Biochemist: The target is a DUF1987 domain-containing protein from Bacteroidota, or possibly one domain of it: MDDLFLKKTFNSPEVEFLADTGELSMAGRSIPEDPGEFYDRLIEWIKDYFVNPANKTVLSIKLEYINSGSSKYLLELLRIMKINHENGKQVHVKWYFEDGDESIQELGQHYEQTVQLPFEHIEYS

The starting binder is a nanobody, numbered sequentially along its chain: QVQLQESGGGLVQAGGSLRLSCAASGSLADFDWVGWYRQAPGKQREFVAISTDTYTIYAGSVKGRFTISRDNAKNTVYLQMNSLEPEDTAVYYCNVLKDLKLYWGQGTQVTVSA

In silico complex, binder last:
Amino acid sequence: MDDLFLKKTFNSPEVEFLADTGELSMAGRSIPEDPGEFYDRLIEWIKDYFVNPANKTVLSIKLEYINSGSSKYLLELLRIMKINHENGKQVHVKWYFEDGDESIQELGQHYEQTVQLPFEHIEYS
Amino acid sequence: QVQLQESGGGLVQAGGSLRLSCAASGSLADFDWVGWYRQAPGKQREFVAISTDTYTIYAGSVKGRFTISRDNAKNTVYLQMNSLEPEDTAVYYCNVLKDLKLYWGQGTQVTVSA
Repeated sequence: MDDLFLKKTFNSPEVEFLADTGELSMAGRSIPEDPGEFYDRLIEWIKDYFVNPANKTVLSIKLEYINSGSSKYLLELLRIMKINHENGKQVHVKWYFEDGDESIQELGQHYEQTVQLPFEHIEYS
Repeated sequence: QVQLQESGGGLVQAGGSLRLSCAASGSLADFDWVGWYRQAPGKQREFVAISTDTYTIYAGSVKGRFTISRDNAKNTVYLQMNSLEPEDTAVYYCNVLKDLKLYWGQGTQVTVSA
């Protein structure tokens, strides 16, 4: 299965999903004009990936900003991770937040409480 | 600023039903999601249900018994709770996500007696 690479734009994060290693990352700002169009590509890739995933899947999320239109799609992506975790796949989430960004920090804690996946919350400066 | 007010809690016997309401000071259409969480004494707050404009998610422990719904005209979120068990006893909180910020209500007590 092919890797997914999307270049960062002003309104959308850089995406690097590596199928062989299970290292999945997104970084930047998530304020796309059409969040469904952007996130459906990630969601479809993730569904296909979990047919035969790497031994361990780590999703790293480093968002400077996320709008309300995007946050529900990120929740859907995490829900798919949860379903596969419940089916025995090894899944972890790394949630990055900038020092002092209480909004991003609290959102990550809320996602963790909601989906009940192993999260690591990583503060950076 | 979003204000949330839960109501509809109370005492009910096991097997009974309750409907919780959460009135929001803003339009439900402006929220990315709305949800219900609960906290039993001595335990951490736990997820119950979430509703977006396209899908719902339920905790495994309430799936098939609880239904989240919305009335956009009244800016109110509901939690219909059927087949209640003593383990459902908790303070129930609604929340919303708007503009990357989480807003919480003050909670309503639900007590299920054997």

Where does it sit?

Structural biologist: On a mostly helical surface, spanning target S70 to R79 and S103 to T114, beside the Y65 to G69 loop. All three CDRs take part, along with framework residues Y37, F47 and W104. These structures and all effects on binding are computed, so treat them as plausible guesses rather than measurements. We compare each mutant with the incumbent, the best design so far.

Biochemist: Is N95L, in the binder's CDR3, predicted to improve affinity?

Structural biologist: No, predicted affinity is poorer. N95 hydrogen-bonds to target H110, which leucine's side chain cannot do. The mutant has no reliable placement on the target, so blaming that bond is an inference.

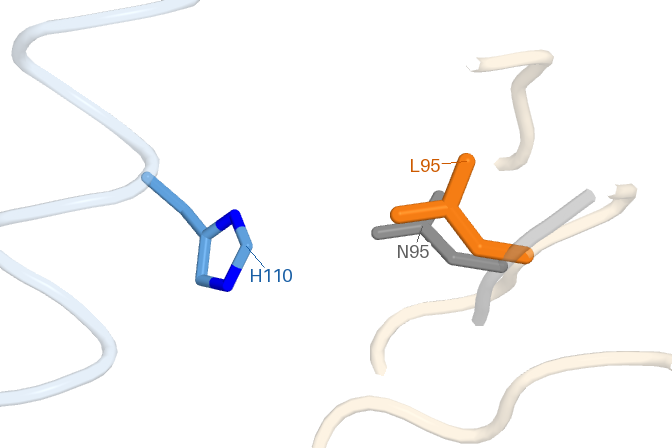
N95L beside target H110, with the old side chain gray, the new one orange and target residues blue. In every panel, a dashed line is a polar contact in that particular model; some don't hold up in repeat predictions, and the text doesn't count them.

Biochemist: Should we expect L102D, also in CDR3, to gain binding?

Structural biologist: No, it is expected to lose a great deal. L102 rests against target H110, and with aspartate the complex becomes uncertain. A charge probably suits this nonpolar contact poorly, especially near target E106.

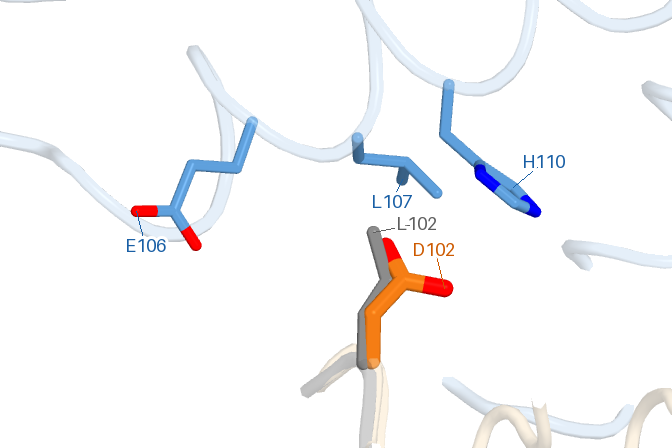
L102D laid onto the incumbent's pose, with target E106, L107 and H110.

Biochemist: Is Y55M, in CDR2, modelled to bind more or less avidly?

Structural biologist: About equally avidly, as modelled. Y55 lies against target E76 and hydrogen-bonds to the backbone of K72 and E76. Methionine keeps only the E76 packing, so those bonds look dispensable. Meanwhile, binder D32 switches its hydrogen bond from target S71 to S68. We keep tyrosine.

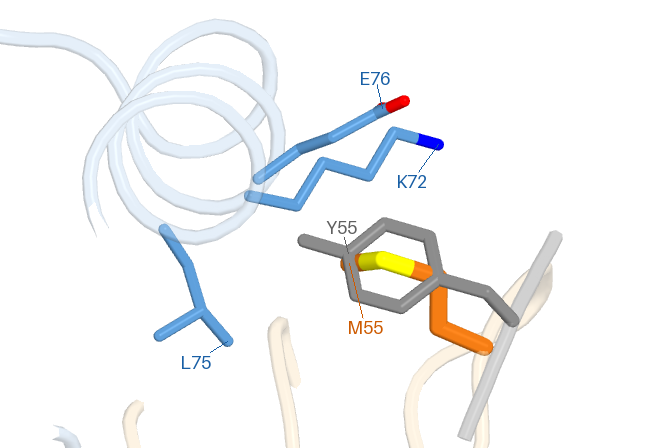
Y55M with target K72, L75 and E76.

Biochemist: Does Y55R give better computed affinity?

Structural biologist: No, computed affinity falls, and there is no dependable pose to replace tyrosine's contacts. Arginine might pair with target E76, but K72 and R79 are close too, and may disfavor a positive charge here.

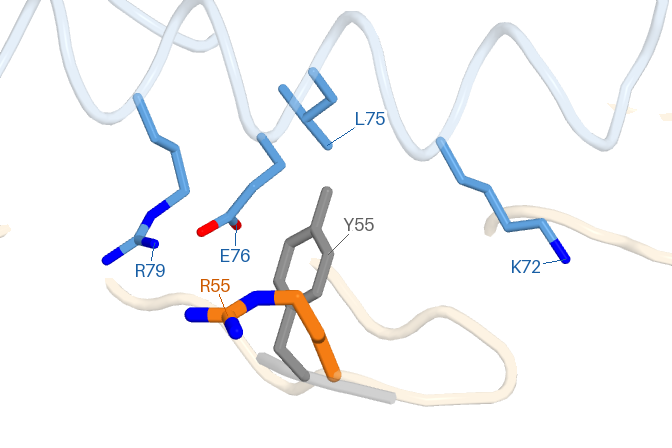
Y55R with target K72, L75, E76 and R79.

Biochemist: Would D32N, in CDR1, be a predicted gain?

Structural biologist: No, predicted binding is neutral. D32 touches target S68 and hydrogen-bonds to S71, whereas asparagine only grazes S68 and G69. Neither that bond nor the charge seems essential.

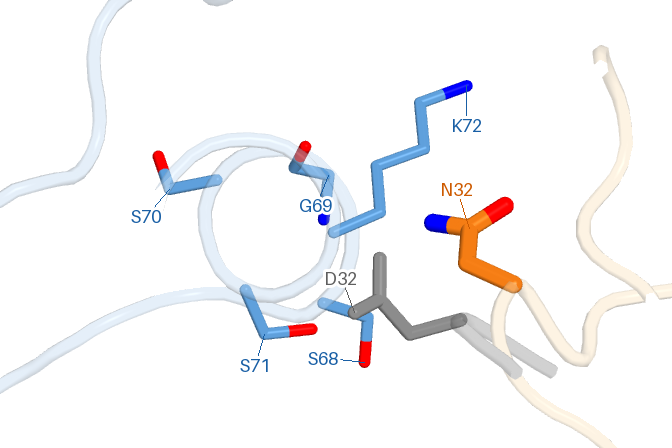
D32N with the target stretch S68 to K72.

Biochemist: How avidly should N95R bind?

Structural biologist: Far less avidly, by prediction. A long, charged side chain replaces the small amide bonded to target H110, and no convincing arrangement emerges. Arginine may simply not fit there.

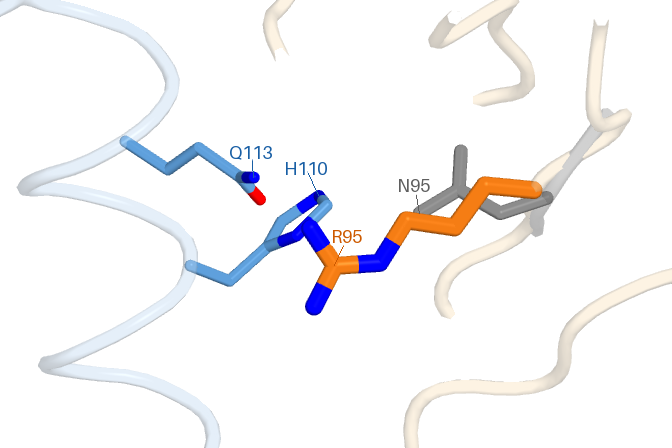
N95R laid onto the incumbent's pose, with target H110 and Q113.

Biochemist: Is affinity expected to improve with D32E?

Structural biologist: No, expected affinity is about equal. The longer acid still meets target S68 but drops the hydrogen bond to S71, again at no evident cost.

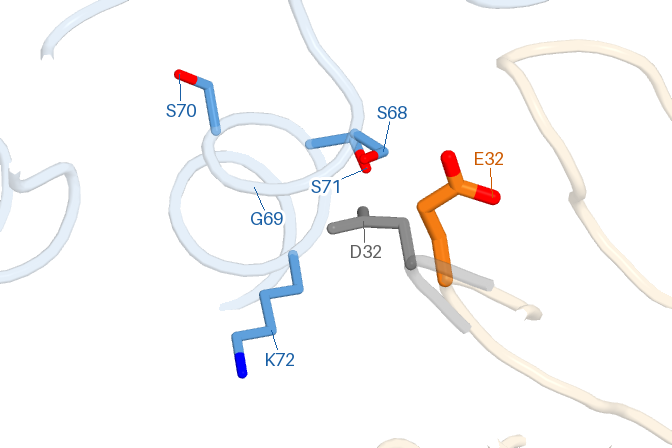
D32E with the target stretch S68 to K72.

Biochemist: Does T54R, in CDR2, count as a modelled gain?

Structural biologist: Yes, it gains modelled binding and becomes the incumbent. Threonine has no consistent contact with the target. Arginine reaches target D40 and E76 to form salt bridges, lies along K72 and Y73, and hydrogen-bonds to Y73. Binder D53 also settles against K72. An idle position now engages an acidic patch, which probably explains the gain.

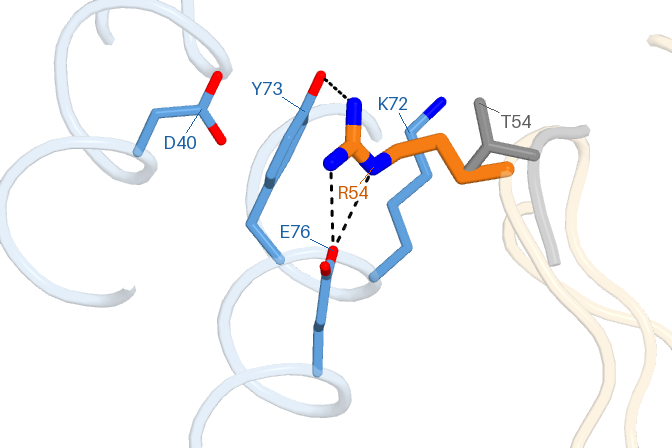
T54R with target D40, K72, Y73 and E76.

Biochemist: From there, is R54K predicted to bind more or less avidly?

Structural biologist: The prediction is less avidly. Lysine still touches target Y73, but loses the salt bridges, the hydrogen bond and the K72 contact. Binder T52 leaves K72 too. Charge alone seems insufficient without arginine's reach and broad guanidinium group.

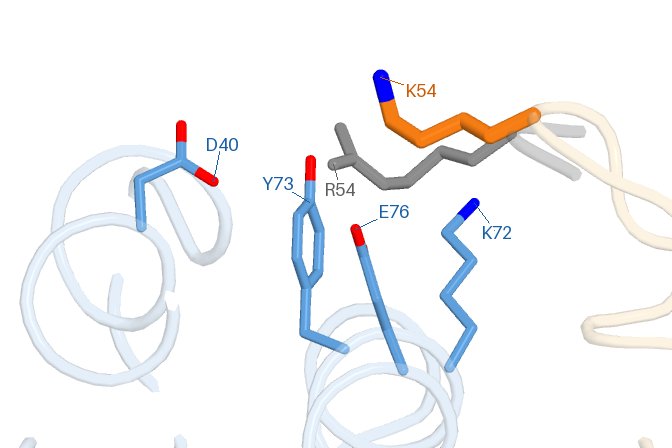
R54K with target D40, K72, Y73 and E76.

Biochemist: Does R54F improve computed affinity?

Structural biologist: No, computed affinity is poorer, and the docking is uncertain. A phenyl ring could in principle lie against target Y73, but cannot replace arginine's pairing with D40 and E76.

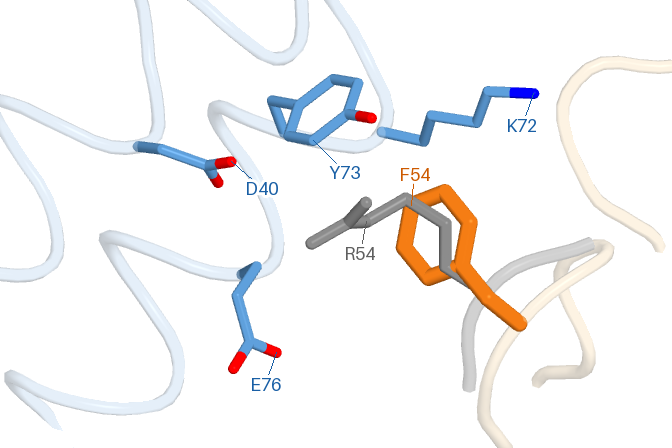
R54F with target D40, K72, Y73 and E76.

Biochemist: Should N95G be expected to gain binding?

Structural biologist: No, a loss is expected, with no trustworthy pose. Glycine removes the amide that bonds to target H110 and may loosen the base of CDR3. Crowding cannot be the whole story here, since removing the side chain also hurts.

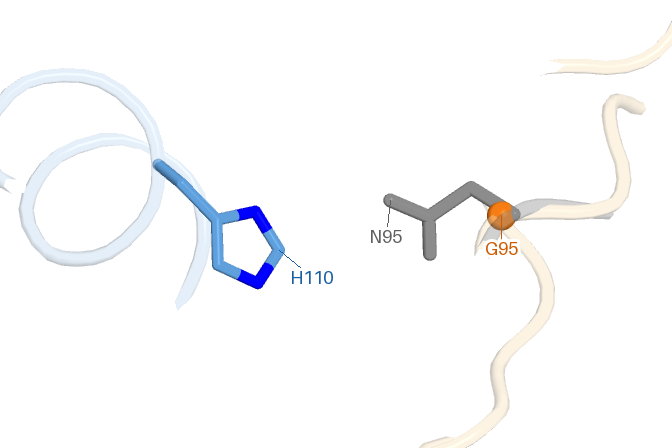
N95G beside target H110.

Biochemist: How avidly is L100Q, in CDR3, modelled to bind?

Structural biologist: More avidly, as modelled, so it joins R54 in the incumbent. Leucine's contact at this stage is target I66. Glutamine hydrogen-bonds to the I66 backbone and nestles against Y65, S103 and I104, suggesting that a polar tip suits this loop edge. Elsewhere, binder D32 gains contacts with target G69 and S71, and Y55 with L75, while W33 loses a hydrogen bond to H110 and I50 leaves T114.

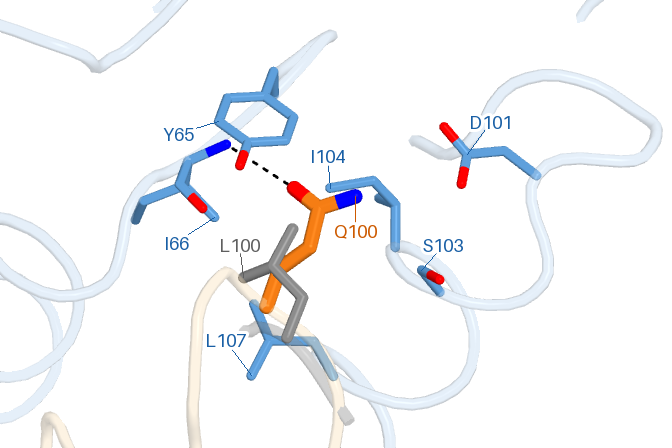
L100Q with target Y65, I66, D101, S103, I104 and L107.

Biochemist: Does N95H bring better predicted affinity?

Structural biologist: No, predicted affinity drops. Histidine can hydrogen-bond, yet here it only brushes target H110, and the backbone of binder R45 loses its bond to target Q113. Asparagine's particular size and geometry seem to matter, beyond polarity.

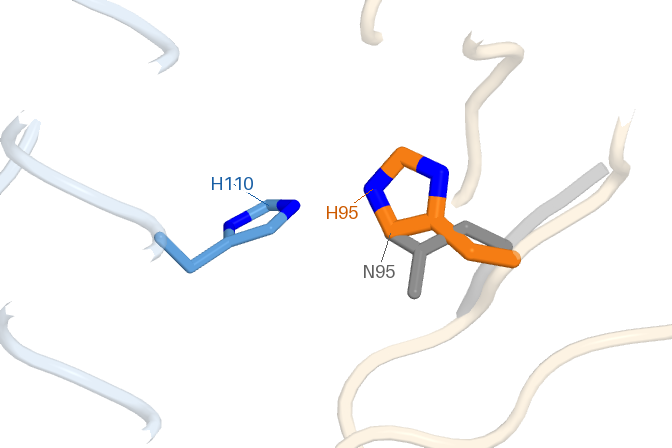
N95H beside target H110.

Biochemist: Is D32L a computed gain?

Structural biologist: No, computed binding is neutral. Aspartate now touches target S68, S71 and K72 and bonds to the backbone of G69 and K72; leucine keeps only S68. Binder R54 also loses its bridge to target D40, while I50 picks up T114 and L102 picks up E106, perhaps compensating. Aspartate stays.

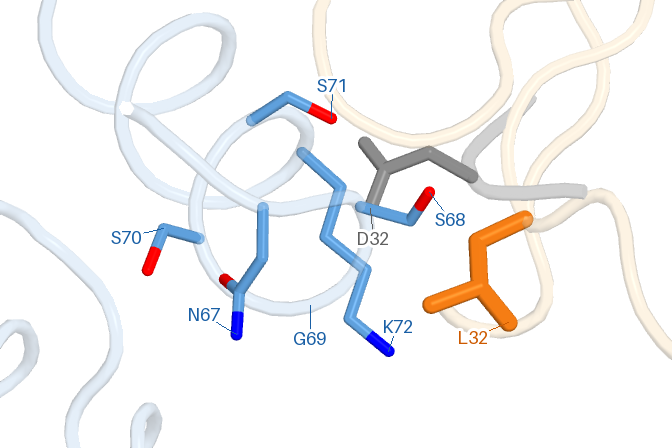
D32L with the target stretch N67 to K72.

Biochemist: Should L102Y bind more or less avidly?

Structural biologist: Much less avidly, in the prediction. Tyrosine keeps leucine's contact with target H110, adds a hydrogen bond to it and reaches L107. Binder Q100 gains packing with target I66, while D32 loses its bond to G69 and R54 leaves K72. These contacts don't explain so large a drop.

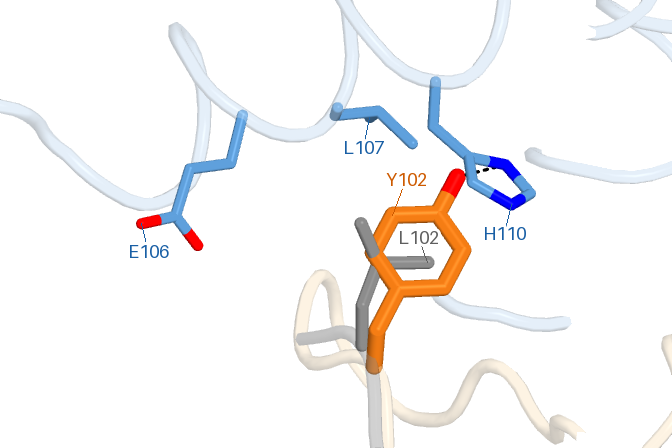
L102Y with target E106, L107 and H110.

Biochemist: Is W33S, in CDR1, expected to raise affinity?

Structural biologist: No, expected affinity is lower. Tryptophan spans target S71, L75, H110 and Y111, while serine makes no lasting contact, and binder W104 comes away from H110. The large ring probably fills the space between the helices.

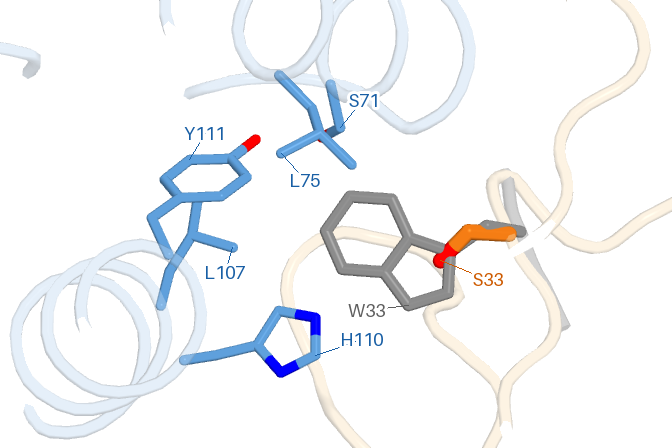
W33S with target S71, L75, L107, H110 and Y111.

Biochemist: Would I57D, in CDR2, be a modelled gain?

Structural biologist: Yes, a large modelled gain, making it the incumbent. Isoleucine simply leans on target R79. Aspartate keeps that contact and forms salt bridges with R79 and K82, so complementing this basic patch is the likely benefit. Binder Q100 also shifts from target S103 toward I66.

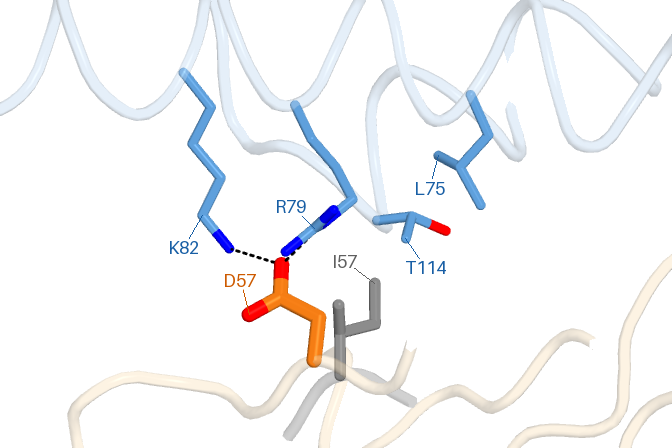
I57D with target L75, R79, K82 and T114.

Biochemist: And is Y55S predicted to bind more or less avidly?

Structural biologist: Less avidly, by prediction. Tyrosine now covers target L75, E76 and R79, besides its backbone bonds, whereas serine only skims R79. Hydrogen bonds appear from binder W33, T56 and Q100 to target H110, R79 and S103 respectively, but D32 and W33 lose interactions with S71. Since methionine was tolerated earlier, lost bulk is the likelier cause.

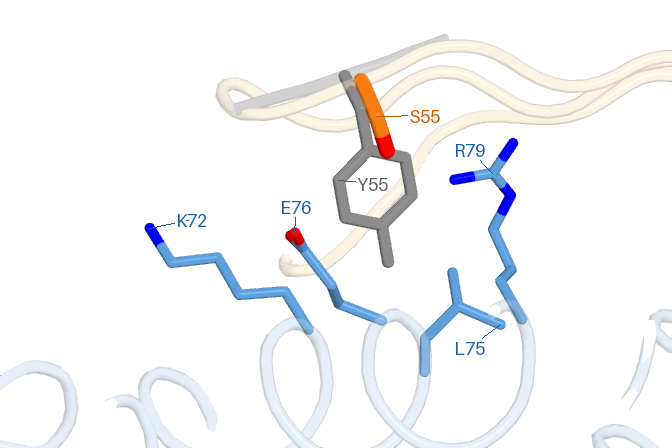
Y55S with target K72, L75, E76 and R79.

Biochemist: Which design comes out best overall?

Structural biologist: T54R/I57D/L100Q, which has a confidently modelled interface and is predicted to bind far better than the start: QVQLQESGGGLVQAGGSLRLSCAASGSLADFDWVGWYRQAPGKQREFVAISTDRYTDYAGSVKGRFTISRDNAKNTVYLQMNSLEPEDTAVYYCNVLKDQKLYWGQGTQVTVSA

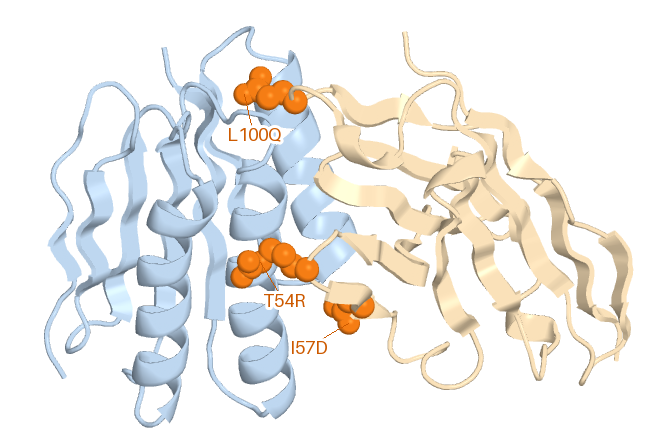
The final complex, target pale blue and binder pale orange, with side chains that differ from the start as orange spheres.

Biochemist: So what does this target want from a binder?

Structural biologist: The predictions favor matched charges in CDR2: arginine at 54 for target D40 and E76, and aspartate at 57 for target R79 and K82. Between them, binder position 55 seems to need a large, uncharged side chain, tyrosine or methionine. They also favor tryptophan at 33 against target L75, H110 and Y111, and glutamine at 100 for the target's I66 backbone.

The binder positions around target H110 look particularly unforgiving: the predictions favor asparagine at 95 and leucine at 102. Framework Y37 and W104 also meet H110, though no mutant tests them. Binder position 32 is permissive, accepting aspartate, asparagine, glutamate or leucine.

The changes to avoid, on these predictions, are shrinking 33 or 55, putting arginine at 55, replacing arginine at 54 even with lysine, and, above all, arginine at 95 or aspartate or tyrosine at 102.